Side-chain swaps in a nanobody against a Sphingopyxis helix-destabilizing protein

Target, the helix-destabilizing protein from Sphingopyxis (possibly one domain of it): MKQKADFIITGRIGKIDAKEKVAHIDVATKYPYKDKDDNWKDRTVWNRVTLFKKQHERVTEIGVGDLVTFEGRVGQSSYERNGVRHYNVDLTVNDFTIERRKGEQATTTNDTPPAEDDDHVPF

Starting nanobody, numbered sequentially along the chain: QVQLVESGGGLVQPGGSLRLSCVASGFDVAYYEVNWFRQAPGKEREFVAGVDGLFDLTYYADSVKGRFTVSRDDAKNTVYLQMNSLKPEDTGVYYCKREKNIGDPPLWGQGTQVTVSS

Here is the predicted structure of the unmutated complex.
Amino acid sequence: MKQKADFIITGRIGKIDAKEKVAHIDVATKYPYKDKDDNWKDRTVWNRVTLFKKQHERVTEIGVGDLVTFEGRVGQSSYERNGVRHYNVDLTVNDFTIERRKGEQATTTNDTPPAEDDDHVPF
Amino acid sequence: QVQLVESGGGLVQPGGSLRLSCVASGFDVAYYEVNWFRQAPGKEREFVAGVDGLFDLTYYADSVKGRFTVSRDDAKNTVYLQMNSLKPEDTGVYYCKREKNIGDPPLWGQGTQVTVSS
């Protein structure tokens, strides 16, 4: 059995920090929930993914606001600064798929579920 | 400088309308969630309505659905709150807030007073 430490993140791109050999991308994902007053809200979760090599060369394919699925490998690294150890979660992208451009509308016949019920959102 | 400035508050009779503006400087509203909150005297600040520019989503508290509409004008970098069918319970100071993201802390405006009274 192959060993794996993988991630999959689907979300909208909030920031692209493209450098000569690496790009960092901040990805926002929304999770629906009901608050105490039964109002539907979204919790926004941010993750930073990193593009190297072939994936870095593709960074011009994506823009802020695009809905993108990133998949790759997860790891942790650490460093010490002024006697304090800091930990990072490294999300290194193996591949990505542009699901929708900013401003494009999903159609009802694509991958969208046929019905929605606000009282029965699975978690 | 990064800031939010609310305007458009005032005194209005029940059933009336007001439009609030939240003008943003130093960031682009098209890529942030900007929410309206209100605070009545002696009460905690409560969520009213919001728009997420990145996701093109709007949100409303149940108490204002059907009466209030949130929108944005990206060219003016402004978020609006259209308030119709105003009630005395809508009285308070209205604030806009830019929600946090990675590297950017939350940001509050100074507030604008809305008073609904005969």

Nothing here was tested in an assay; all structures and effects on binding are a model's predictions.

1. What does G103S do in the binder's CDR3 loop, where the glycine has no lasting contact with the target? Result: Predicted affinity rises sharply, and this mutant becomes the best design so far. S103 hydrogen-bonds to target D26 and R48, both on strands. The binder also shifts, so that its Y59 gains a hydrogen bond to target K30 and its D62 loses a backbone hydrogen bond with target N39. The serine's hydrogen bonds need not be the cause of the gain, since simply replacing flexible glycine with a small side chain may steady the loop.

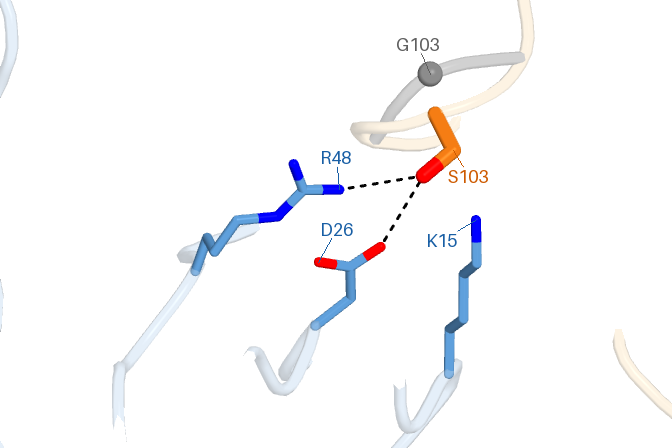
G103S near target K15, D26 and R48, with the old binder laid onto the new pose, the old residue in gray, the new side chain in orange and the target's residues in blue. Throughout, dashed lines are the polar contacts of just the one model drawn; the text counts only contacts that most of the models share.

2. How does the design respond to E99Y, which puts an aromatic ring in place of a CDR3 glutamate that makes no regular target contact? Result: Predicted binding is about the same, and the swap is not kept. Y99 rests against target D117. Binder F55 gains contact with target T29, and binder D56 forms a salt bridge with target K102 and a backbone hydrogen bond with target T108. Meanwhile binder L54 loses target I13, and binder I102 loses target N47 and R48, so the gains and losses may cancel.

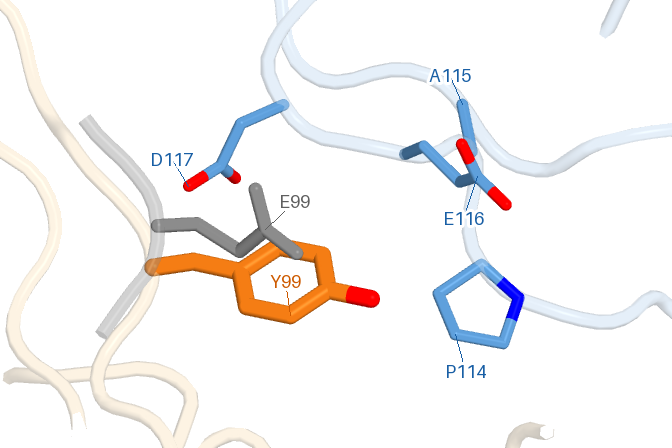
E99Y, shown with target P114, A115, E116 and D117.

3. Binder D52, in CDR2, lies against target K30 and forms a salt bridge with it. What happens when D52E keeps the charge and adds a methylene group? Result: The mutant is far less likely to bind, by the model, and D52 stays. No reliable bound arrangement emerges, so there are no new contacts to interpret. Because the charge is unchanged, the likely problem is fit: the space beside the lysine may accommodate only a short side chain.

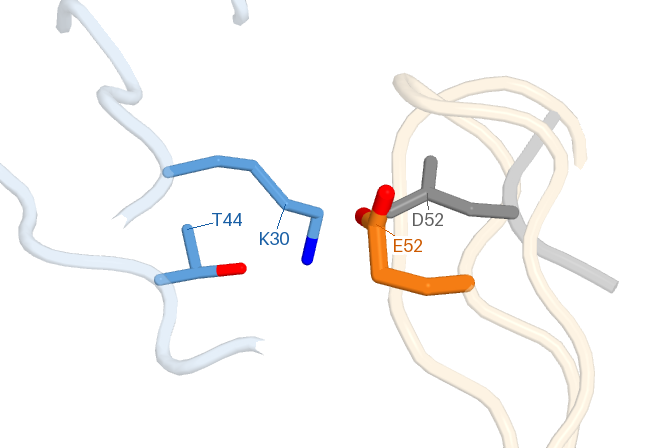
D52E, shown with target K30 and T44.

4. What comes of Y59F, which removes the hydroxyl from a CDR2 tyrosine that hydrogen-bonds to target K30 and D42 and leans on D42? Result: Predicted binding is weaker, so the tyrosine is retained. F59 only grazes those residues, and the binder shifts its position. The hydroxyl can both accept a hydrogen bond from lysine and donate one to aspartate, which probably holds the ring against this charged patch.

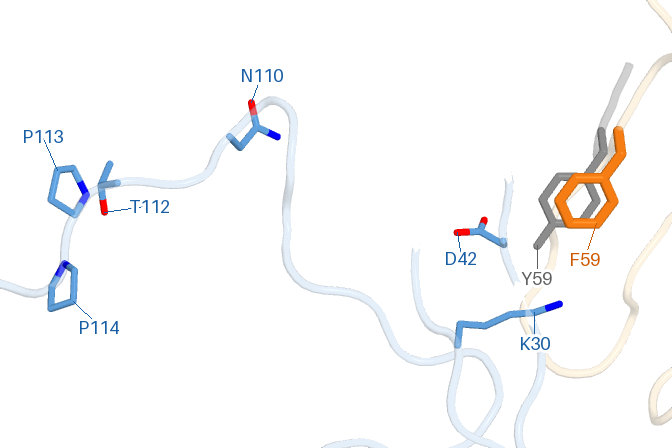
Y59F, shown with target K30, D42, N110, T112, P113 and P114.

5. Binder L54, in CDR2, lies along the target strand at R12, I13 and G14. How does the polar amide introduced by L54Q fare there? Result: Predicted affinity falls steeply, and the swap is dropped. The model cannot place the mutant on the target with confidence. Leucine probably covers a nonpolar surface that includes the hydrocarbon stem of the arginine, where glutamine would have to shed water without finding good hydrogen-bond partners.

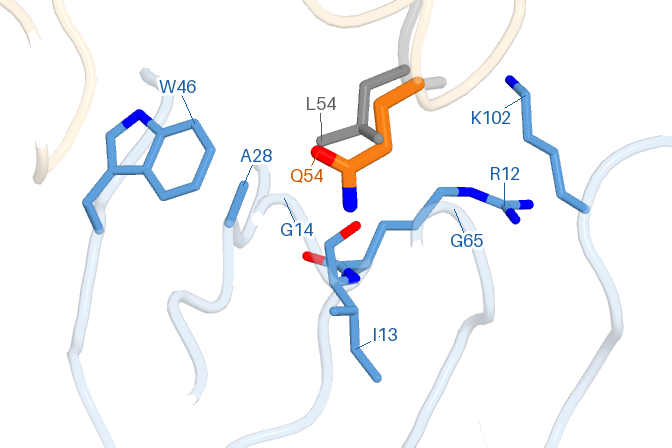
L54Q laid onto the earlier design's pose, with target R12, I13, G14, A28, W46, G65 and K102.

6. What is the effect of N101L, which makes a CDR3 residue hydrophobic where it sits against target W46? Result: The swap is computed to be highly unfavorable and is not carried forward. The mutant has no dependable pose. Leucine often pairs well with tryptophan, but this position may need a compact or polar side chain to preserve the shape of the loop.

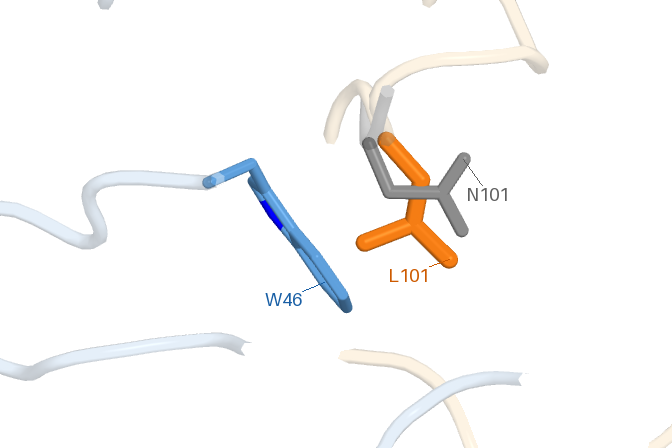
N101L laid onto the earlier design's pose, with target W46.

7. Binder D56, in CDR2, has no persistent target contact in the best design so far. What follows from D56L? Result: Predicted binding is much weaker, and the aspartate remains. The model finds no convincing complex, and the contacts do not explain why. One possibility is that the aspartate supports the turn presenting binder L54 and F55, a job that leucine would do poorly.

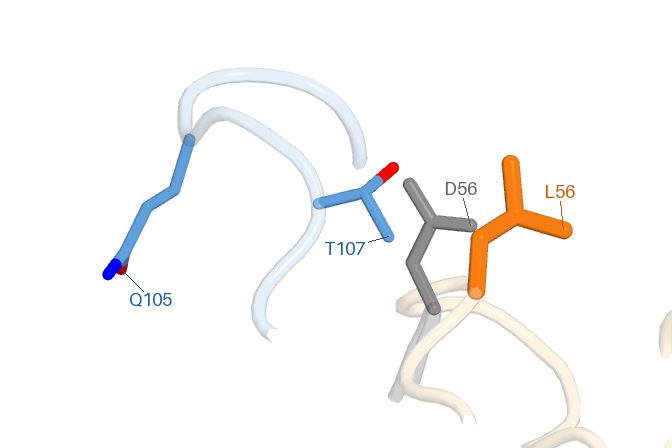
D56L laid onto the earlier design's pose, with target Q105 and T107.

8. What about F55E, which trades a CDR2 ring nestled against target R12, A28 and K30 for a negative charge? Result: By the model, binding becomes far less likely, so F55 is kept. The mutant's placement is too uncertain to assign contacts. Although arginine and lysine are positively charged, their stems and the alanine probably form a nonpolar bed that suits a broad ring better than a carboxylate.

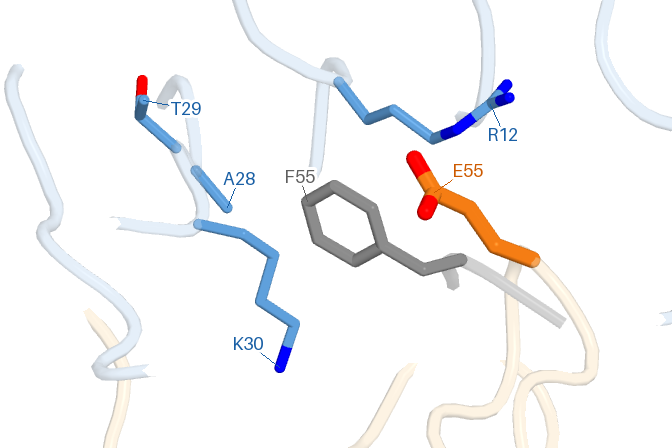
F55E laid onto the earlier design's pose, with target R12, A28, T29 and K30.

9. How does N101T perform, with threonine replacing the CDR3 asparagine that touches target W46? Result: Predicted affinity rises, and the swap joins G103S in the best design so far. T101 still lies against W46, and neighboring binder K100 gains a backbone hydrogen bond with that tryptophan. Threonine is compact, polar and branched close to the backbone, so it may set the loop in a suitable shape where the larger, nonpolar leucine could not.

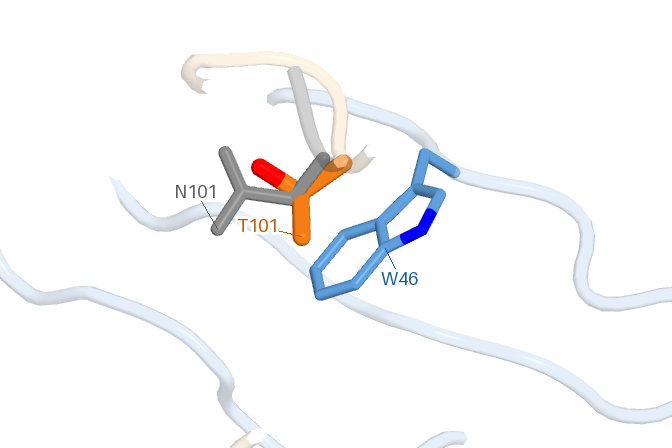
N101T, shown with target W46.

10. Binder L57, in CDR2, presses against target K30. What does the larger side chain of L57Y bring? Result: Predicted affinity holds roughly level, and leucine stays. Y57 contacts the same lysine and gains no other partner. Either side chain seems able to cover the lysine's stem, with little use for the extra bulk or the hydroxyl.

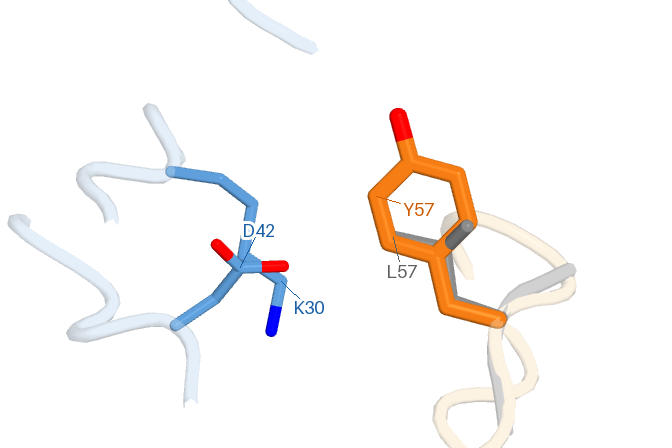
L57Y, shown with target K30 and D42.

11. What if L57E puts an acid in place of that same leucine beside target K30? Result: This swap is computed to be unfavorable and is set aside. E57 gives up the packing against K30 and sits near target D42, another negative charge. The backbone hydrogen bond between binder K100 and target W46 also disappears. Repulsion and lost nonpolar contact probably both contribute, which would explain why uncharged tyrosine is tolerated here.

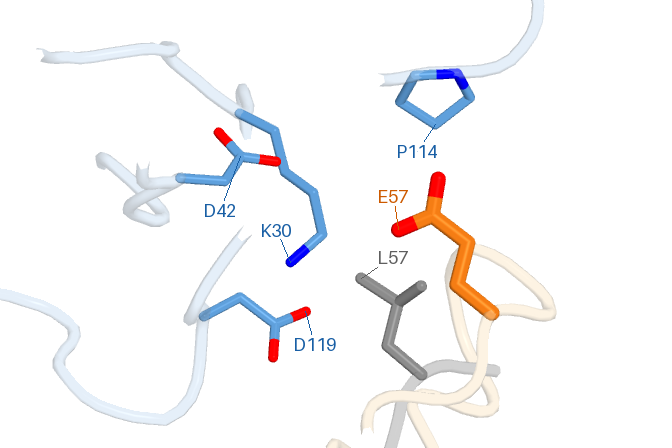
L57E, shown with target K30, D42, P114 and D119.

12. Binder I102, in CDR3, contacts target D26, W46, N47 and R48. How does I102Y compare? Result: Predicted binding is stronger, and the best design so far now carries G103S, N101T and I102Y. Y102 has the same target partners as the isoleucine, so no new partner accounts for the gain. A flat aromatic ring may cover these strands more fully, and such rings generally interact well with tryptophan and arginine.

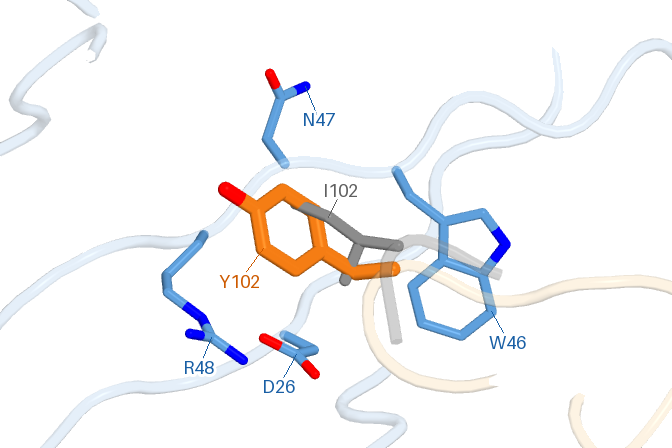
I102Y, shown with target D26, W46, N47 and R48.

13. What happens with D28T, which removes a negative charge from a CDR1 position that has no steady partner on the target? Result: The swap is computed to be about neutral and is not adopted. T28 does not engage the target either. The position appears to lie outside the interface, where this change of charge matters little.

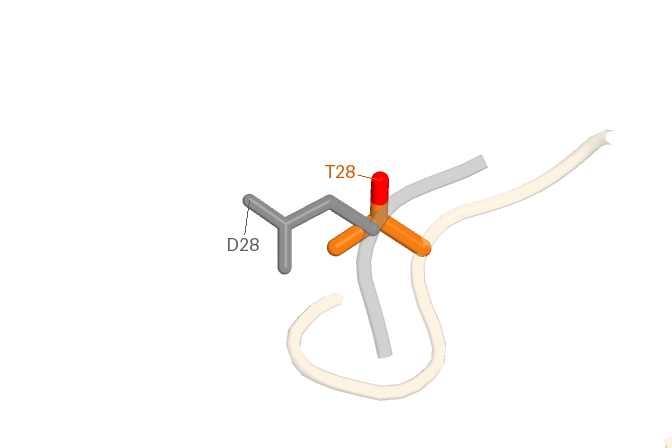
D28T, with no target residue close enough to be drawn.

14. Binder A30, in CDR1, just brushes target K102, a loop residue. What does the longer reach of A30M do? Result: The mutant is about as likely to bind as the best design so far, by the model, and alanine is retained. M30 makes only the same glancing contact. At this edge of the interface, the methionine probably has no pocket to fill.

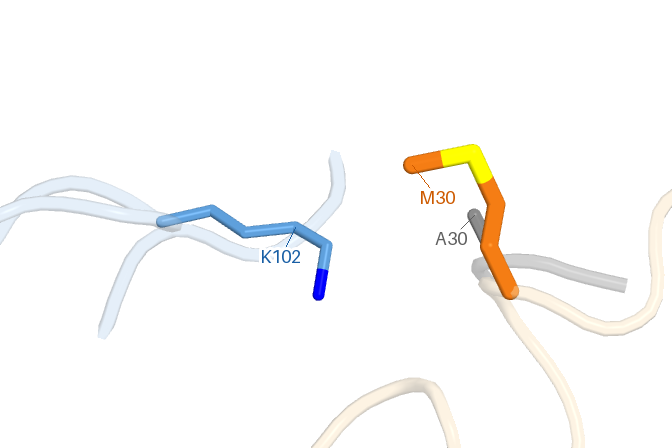
A30M, shown with target K102.

15. How does S103A fare, taking the hydroxyl off the CDR3 serine that hydrogen-bonds to target D26 and R48? Result: Predicted affinity is essentially unchanged, and serine stays. A103 loses those hydrogen bonds and only skims target K15, D26 and R48. This suggests that the large gain from G103S owes more to having a small side chain, perhaps through a stiffer loop, than to the hydroxyl. The contrast with Y59F shows that modelled hydrogen bonds can differ in their worth.

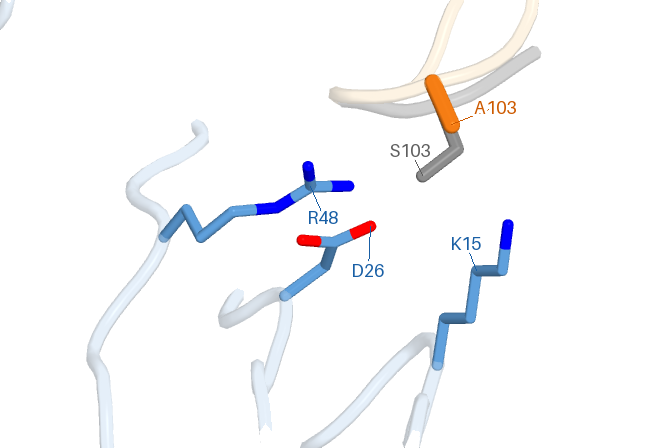
S103A, shown with target K15, D26 and R48.

16. Binder Y31, in CDR1, rests on the target's loop residues V64 and K102. What comes of enlarging its ring with Y31W? Result: There is little change in predicted binding, so the tyrosine is kept. W31 touches the same residues, and binder L54 gains a backbone hydrogen bond with target K102. Either aromatic side chain seems sufficient for this patch, and the added bond brings no evident net benefit.

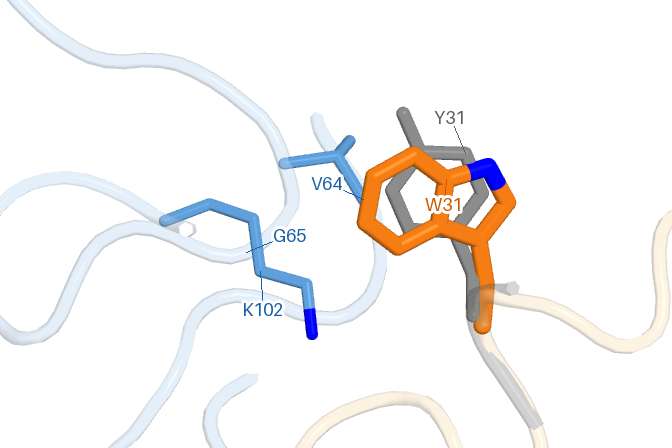
Y31W, shown with target V64, G65 and K102.

17. What does D52Y do, putting a neutral ring in place of the CDR2 aspartate that touches target K30 and pairs with its charge? Result: Predicted affinity falls by a wide margin, and the best design so far is unchanged. The model gives no trustworthy pose. Tyrosine cannot form the salt bridge and needs much more room. Taken with D52E, this points to a tight site suited to a short acid, although neither mutant tests the loss of charge alone.

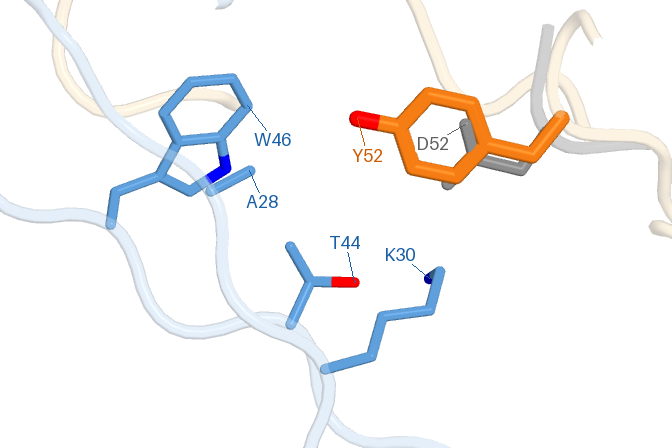
D52Y laid onto the earlier design's pose, with target A28, K30, T44 and W46.

The highest-ranked design in the series combines N101T, I102Y and G103S. Its predicted binding is much stronger than that of the starting nanobody, and its interface is modelled with confidence.

Final sequence: QVQLVESGGGLVQPGGSLRLSCVASGFDVAYYEVNWFRQAPGKEREFVAGVDGLFDLTYYADSVKGRFTVSRDDAKNTVYLQMNSLKPEDTGVYYCKREKTYSDPPLWGQGTQVTVSS

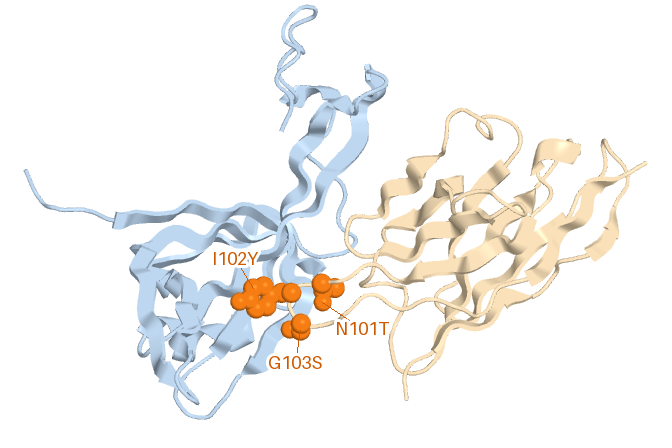
The whole final complex, with the target in pale blue, the binder in pale orange and the side chains that differ from the start as orange spheres.

What does this target want from a binder? The predictions favor a CDR2 that fits closely around target K30 and the adjacent strands. That means a short acid at binder position 52 to pair with the lysine, nonpolar L54 against target R12 and I13, and the F55 ring over target R12, A28 and K30. Binder position 57 accepts leucine or tyrosine, while position 59 prefers tyrosine, whose hydroxyl links target K30 and D42. In CDR1, binder E33 also forms a salt bridge with target K30, though no mutant tests it, and either tyrosine or tryptophan at position 31 serves against target V64 and K102.

In CDR3, the predictions favor compact, polar threonine at 101 against target W46, tyrosine at 102 across target D26, W46, N47 and R48, and serine or alanine over glycine at 103. They argue against enlarging binder D52, putting glutamine at 54, or placing leucine at 101 or at 56, even though D56 makes no steady contact. They also disfavor glutamate at binder positions 55 and 57, where nonpolar contact with the target's basic side chains appears to be worth more than an opposite charge.